The binder covers a surface of the DUF4426 domain-containing protein from Leeuwenhoekiella made up of several β-strands, the loops beside them and a short helical stretch. The binder itself is a helical miniprotein of 92 residues.

Target sequence: MVMKQLTISCILLFSVSSITFSQNLTESDSLKYGIAKIIKNDEVLAESFKQGAVYTIAYLNQLEPELKGYASFSFEEKGNMATKIYNLVSGGFNKKKPQPVSFTTPKGTIKFEYGQSETDSVWVRLAQYDVNNRLEANSKYLSPEHIKQLLEQ

Starting binder sequence: SDEEKLEKIQDDIGKKVEAGEKPPLTDELKNLLINILVDDDKLLTEFKKFAKKIQELAKTNPAGKEAYMFLQQVLINTMVTRTLQEEAKIQQ

The two are predicted to dock like this:
Amino acid sequence: MVMKQLTISCILLFSVSSITFSQNLTESDSLKYGIAKIIKNDEVLAESFKQGAVYTIAYLNQLEPELKGYASFSFEEKGNMATKIYNLVSGGFNKKKPQPVSFTTPKGTIKFEYGQSETDSVWVRLAQYDVNNRLEANSKYLSPEHIKQLLEQ
Amino acid sequence: SDEEKLEKIQDDIGKKVEAGEKPPLTDELKNLLINILVDDDKLLTEFKKFAKKIQELAKTNPAGKEAYMFLQQVLINTMVTRTLQEEAKIQQ
């Protein structure tokens, strides 16, 4: 049942995300309004931005840990999308083996993948897969509070 | 050229940090760096290597710590800008 609901939500988010991307940035519009910045040991692990109605989440890519590369994705805040994403993701924090929350995009799939922290708490990482389901980037695992902050909840 | 600009910026920052001096880490410099890096993967890779060098200096050097945070802001904003530009192309 949860798997079917998550699948339906991914389809709906994909459609909304395709409609909502900004087509134009001016030089003054390159100044983004930061929402939250997650820092550990002087490294920015993730940061979220809102520019107009567009949320962007950037995160330090763990696939090449010696390179300081970032990955990111964005979605339009239409119909309380940030809250909908947060509610879907937060539903997994109280489960023993939660299923990933997936969002299909024109370029592939964005997943929130659960794991356990050092204290056995359920944490989640951001991951991006291409259209062939090959992993392109993932973040470190982030706490429920980090996700709440990144989505302005 | 953008390559020469990047090399000079990196050298100036590196020398000041190594001397324990605070480099001028301005929004103008940030925007200049982003504009250089959004369209050039080779220069982006070189900049990532420079950021790692400054990260190592930051372990023993307060000026390095401030510089490293600035370089991370450049990297983050570069990637966000690339993502928004790529998504705009897909919608066309």

Nothing here is measured in an assay: all structures and effects on binding are computed predictions. Each candidate makes a replacement in the best design so far.

## Candidate 1: Ile76→Ala

Binder Ile76, in helix 4, rests against target Val44, Phe49 and Tyr70. With alanine there, the candidate underperforms the starting design in silico by a wide margin. No reliable binding arrangement emerges, probably because a methyl group cannot cover this hydrophobic patch. Ile76 stays.

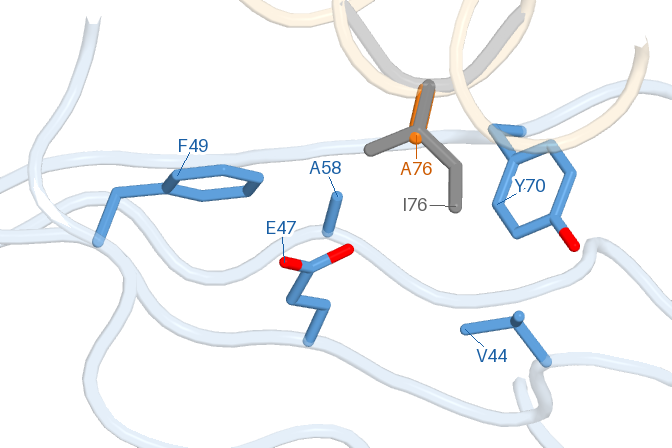
Ile76→Ala overlaid on the earlier pose, with the old side chain gray, the new one orange, and target Val44, Phe49 and Tyr70 blue. Each close-up shows one of several predicted models, with close polar atoms joined by dashes; the text goes by what most predictions agree on, which may be fewer bonds.

## Candidate 2: Ile90→Ala

Near the end of helix 4, binder Ile90 contacts target Pro106 and Lys107. The alanine version outperforms the start in silico and is carried forward. Ala90 makes no lasting contact, but binder Gln72 now leans on target Val44, and binder Gln73 hydrogen-bonds to target Glu47. Releasing the tip may let the helix seat better.

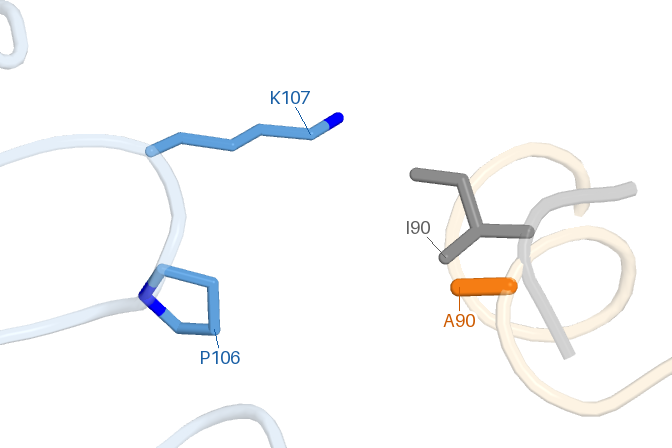
Ile90→Ala beside target Pro106 and Lys107.

## Candidate 3: Lys48→Ile

Binder Lys48, in helix 3, forms a salt bridge with target Glu64 and lies along Leu67, Lys68 and Gly69 of the same loop. In silico, isoleucine greatly underperforms the best design so far. The binder cannot be placed with confidence, plausibly because the short, branched side chain lacks lysine's reach and charge.

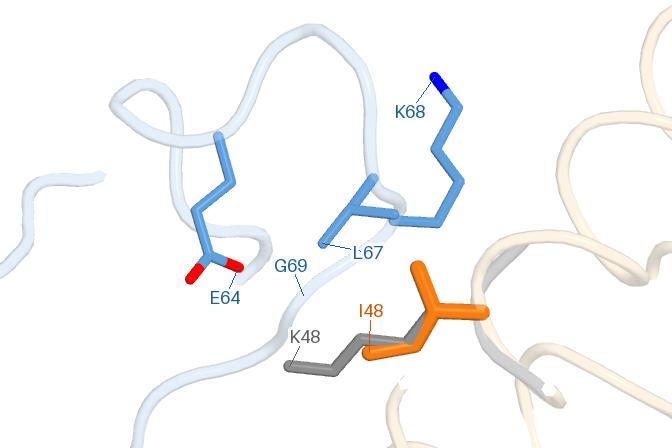
Lys48→Ile overlaid on the earlier pose, with target Glu64, Leu67, Lys68 and Gly69.

## Candidate 4: Lys65→Leu

Binder Lys65, in helix 4, only grazes target Asp42. Leucine here underperforms heavily in silico, giving no dependable model of the complex. Lost charge attraction may contribute, but so faint a contact does not explain the size of the drop.

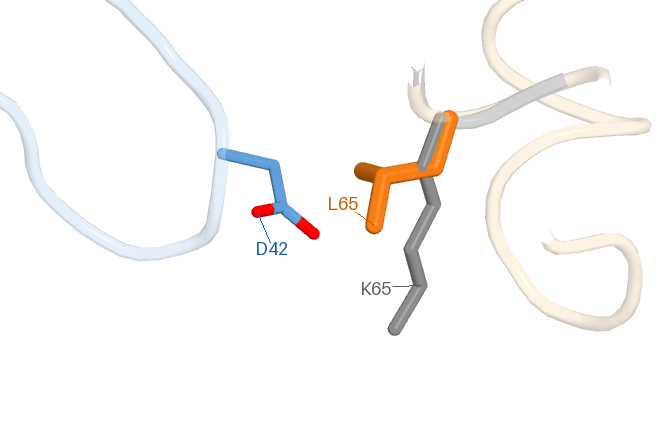
Lys65→Leu overlaid on the earlier pose, with target Asp42.

## Candidate 5: Lys52→Arg

From helix 3, binder Lys52 brushes target Pro65, Glu66 and Lys68. Arginine outperforms the best design so far in silico and is kept alongside Ala90. It lies against target Glu66 and hydrogen-bonds to its backbone, suggesting that the guanidinium group suits this loop. Binder Lys65 also gains a salt bridge to target Asp42, while some contacts with target Lys68 and Glu43 disappear.

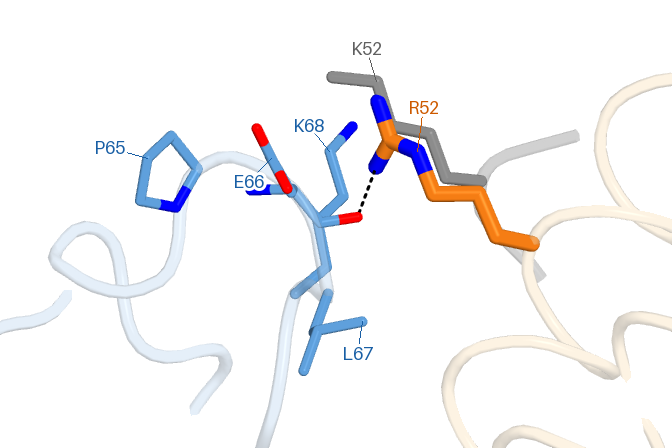
Lys52→Arg beside target Pro65, Glu66, Leu67 and Lys68.

## Candidate 6: Glu87→Ile

Binder Glu87, late in helix 4, touches target Leu13. Isoleucine performs about the same in silico and is not adopted. It skims target Ser74, and the binder repositions, gaining contacts with target Lys37 and Leu25 to no net benefit.

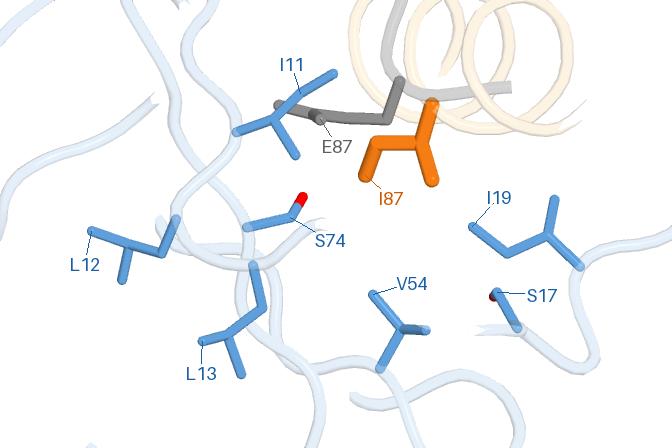
Glu87→Ile with target Leu13, Val54 and Ser74.

## Candidate 7: Gln91→Asn

Binder Gln91, at the tip of helix 4, hydrogen-bonds to the backbone of target Leu13. Shortening it to asparagine leaves performance in silico essentially unchanged. Asn91 has no persistent partner, so that bond appears dispensable. Gln91 stays.

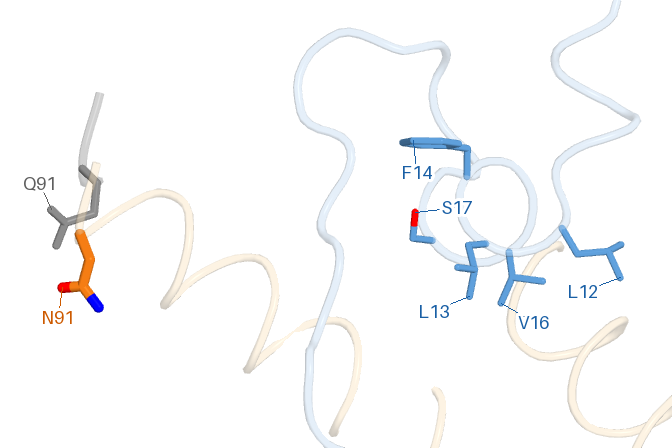
Gln91→Asn near target Leu12, Leu13 and Phe14.

## Candidate 8: Lys48→Ile

This replacement recurs, now with Arg52 in the binder, where Lys48 pairs with target Glu64 and contacts target Leu67 and Gly69. The candidate underperforms sharply in silico. Again no trustworthy placement results, so Arg52 apparently cannot make up for the lysine.

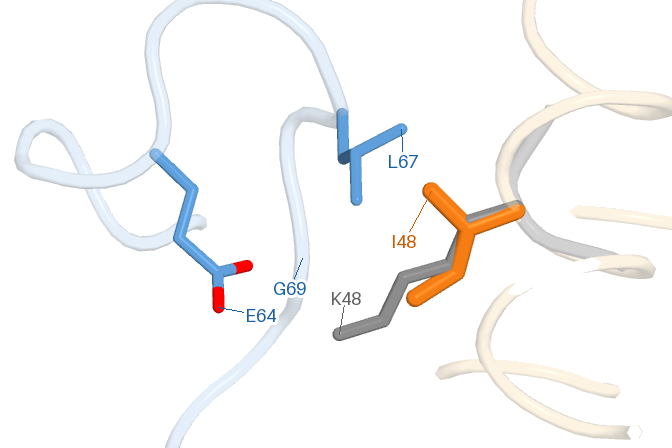
Lys48→Ile overlaid on the earlier pose, with target Glu64, Leu67 and Gly69.

## Candidate 9: Glu86→Ala

Binder Glu86, in helix 4, makes a salt bridge with target Lys107. Alanine underperforms the best design so far in silico. It scarcely reaches that lysine, and the binder moves, picking up contacts with target Leu67 and Ile39. These seem not to repay the lost charge pair.

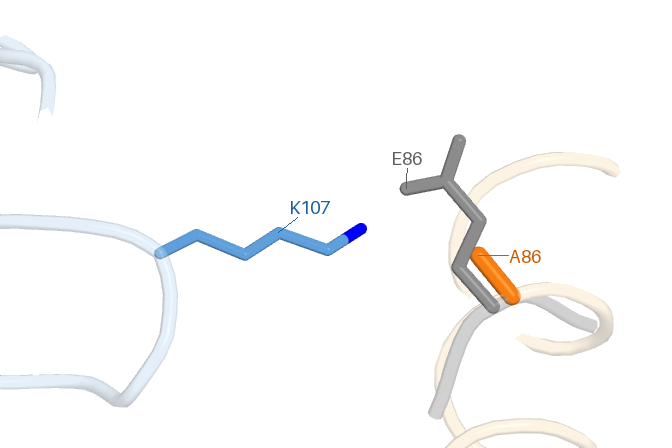
Glu86→Ala opposite target Lys107.

## Candidate 10: Ala88→Thr

Binder Ala88, in helix 4, has no consistent contact with the target. In silico, the threonine candidate roughly ties the best design so far and is set aside. Thr88 finds no partner either, which probably accounts for the tie.

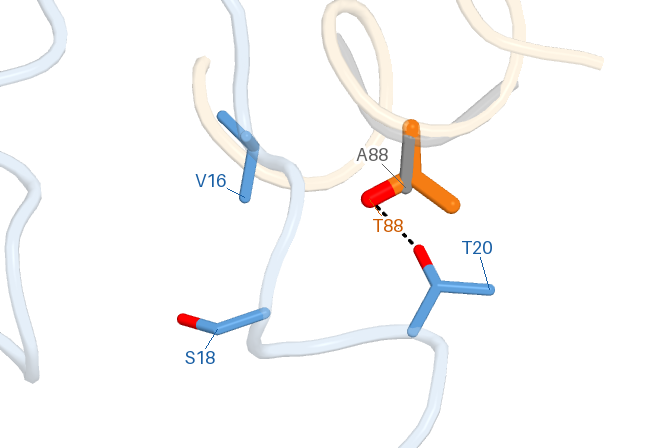
Ala88→Thr with target Val16, Ser18 and Thr20.

## Candidate 11: Glu87→Gln

This replacement removes the charge of binder Glu87, which lies against target Leu13, while keeping its size. The result in silico is about level, and Glu87 remains. Glutamine hydrogen-bonds to target Ser74, but taken with the isoleucine result, the position seems to contribute little.

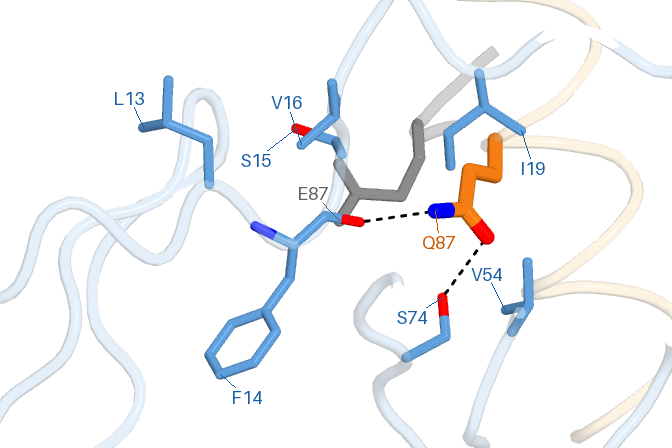
Glu87→Gln with target Leu13, Val54 and Ser74.

## Candidate 12: Arg52→Met

Binder Arg52 rests on target Glu66 and bonds to its backbone. Methionine underperforms it in silico. Met52 contacts target Glu66 and Leu67, and binder Gln91 gains a backbone bond to target Leu12. Methionine's side chain cannot donate a hydrogen bond, however, and packing alone seems to serve this loop less well.

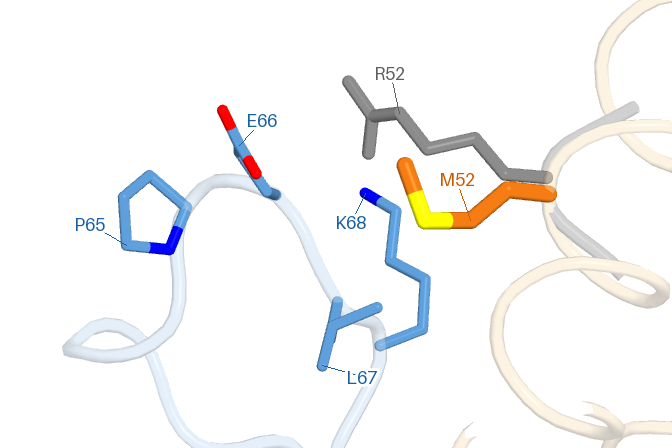
Arg52→Met beside target Glu66 and Leu67.

## Candidate 13: Leu75→Tyr

Binder Leu75, in helix 4, sits against target Tyr70. Introducing tyrosine makes the design underperform severely in silico. The ring contacts target Gly69 and Tyr70, but binder Gln72 loses its bond to target Asp42, and binder Met79 loses hold of target Tyr70 and Ser72. The added bulk probably pushes these neighbors out of place.

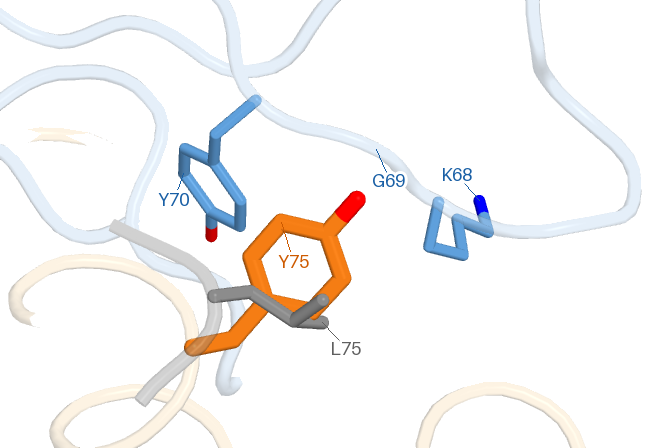
Leu75→Tyr beside target Lys68, Gly69 and Tyr70.

## Candidate 14: Leu84→Thr

In helix 4, binder Leu84 lightly touches target Gln51, Val54, Thr56 and Ser74. Threonine underperforms by a large margin in silico. It keeps none of these contacts reliably, and links elsewhere to target Glu64, Ser72 and Phe73 are lost, although binder Gln55 regains a bond to target Lys68. Leucine may help position the helix despite its light touch.

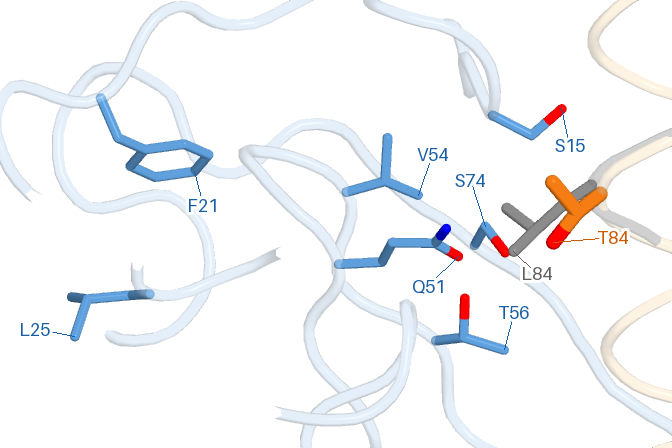
Leu84→Thr with target Gln51, Val54, Thr56 and Ser74.

## Candidate 15: Gln72→Arg

Binder Gln72, in helix 4, hydrogen-bonds to target Tyr70 and to the backbone of target Asp42 and Val44. In silico, arginine strongly underperforms. Of those bonds it keeps only the one to Asp42, merely resting against the other residues. The binder slips, losing Lys65's salt bridge, Gln73's bond to target Glu47 and Leu75's contact with target Tyr70. The site likely needs a compact amide that both donates and accepts hydrogen bonds.

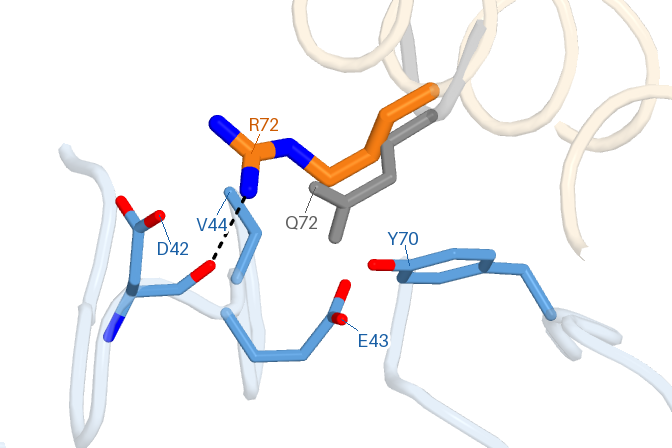
Gln72→Arg among target Asp42, Glu43, Val44 and Tyr70.

## Candidate 16: Lys48→Leu

Leucine takes the place of binder Lys48, the partner of target Glu64, Leu67 and Gly69. The candidate underperforms drastically in silico, and its position on the target is uncertain. Leucine suits helices better than isoleucine does, so their shared outcome points to lost charge and reach as the likelier cause.

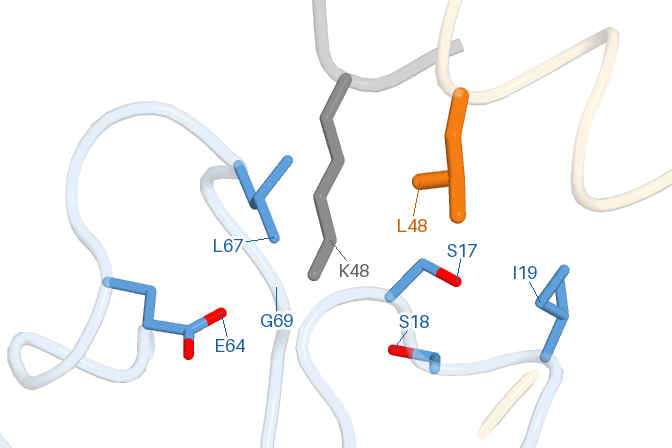
Lys48→Leu overlaid on the earlier pose, with target Glu64, Leu67 and Gly69.

## Candidate 17: Leu84→Lys

Binder Leu84, in loose contact with target Gln51, Val54, Thr56 and Ser74, becomes lysine. This greatly underperforms the best design so far in silico. Lys84 hydrogen-bonds to target Gln51, but the binder is displaced, and its Met79 and Thr83 lose their respective links to target Ser72 and Phe73. Threonine costs the same links, suggesting that polar residues here unsettle the neighboring helical turns.

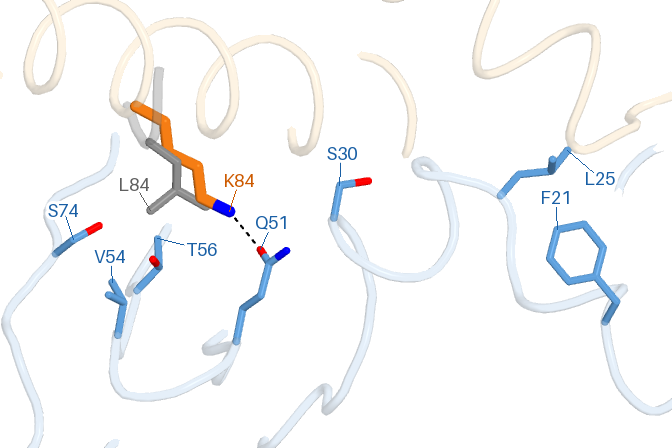
Leu84→Lys with target Gln51, Val54, Thr56 and Ser74.

## Candidate 18: Leu75→Gln

Glutamine replaces binder Leu75, which leans on target Tyr70. The candidate outperforms the best design so far in silico and is kept. Gln75 retains that contact, binder Arg52 moves its packing from target Glu66 to Leu67 and Lys68, and binder Gln73 gains a hydrogen bond to target Lys37. A slim, flexible side chain may let the interface settle where tyrosine would crowd it.

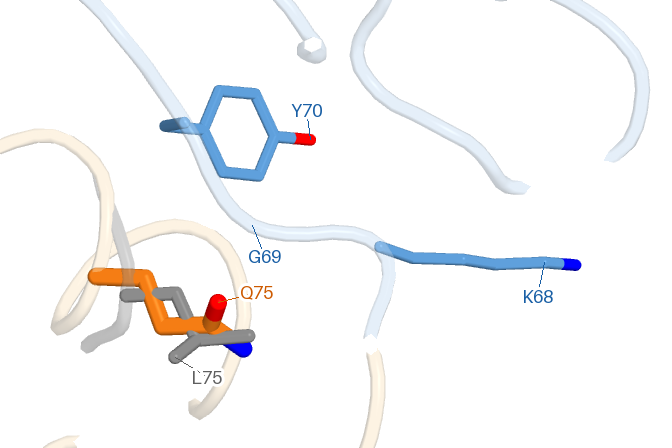
Leu75→Gln beside target Lys68, Gly69 and Tyr70.

## The resulting design

The best design overall is candidate 18, carrying Lys52→Arg + Leu75→Gln + Ile90→Ala. It far outperforms the start in silico, and its interface is predicted with confidence.

Final binder sequence: SDEEKLEKIQDDIGKKVEAGEKPPLTDELKNLLINILVDDDKLLTEFKKFARKIQELAKTNPAGKEAYMFLQQVQINTMVTRTLQEEAKAQQ

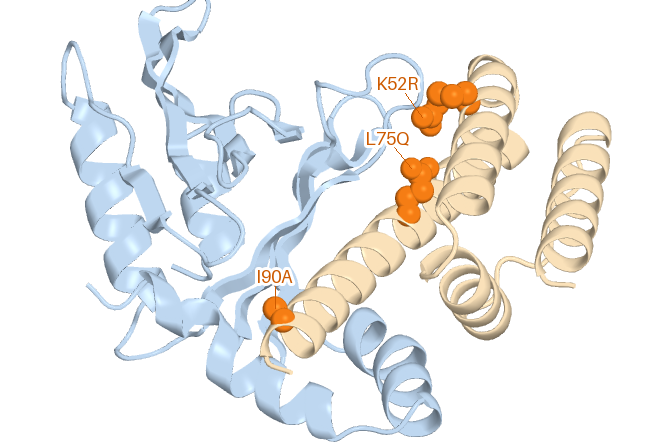
The whole final complex, with the target pale blue, the binder pale orange, and binder Arg52, Gln75 and Ala90 as orange spheres.

## What the predictions favor

The predictions favor a helix laid across the target's strands with a hydrophobic center. Binder Ile76 covers target Val44, Phe49 and Tyr70, and leucine is preferred to threonine or lysine at binder position 84. Binder Met79, Val80 and Thr83 extend this face, though no candidate tests them. Beside it, glutamine suits binder position 72, for its hydrogen bonds, and position 75, for its fit against target Tyr70.

At the target's loops, predicted binding benefits from long, charged side chains: binder Lys48 for target Glu64, binder Arg52 for the backbone around target Glu66 and Leu67, and binder Glu86 for target Lys107. Lysine is also favored at binder position 65, for less clear reasons. Near the binder's tip, alanine is preferred to isoleucine at 90, while 87, 88 and 91 tolerate the replacements tried.

The predictions argue against shrinking binder Ile76, putting bulkier residues at 72 or 75, making 84 polar, or exchanging the loop-facing charges for nonpolar side chains.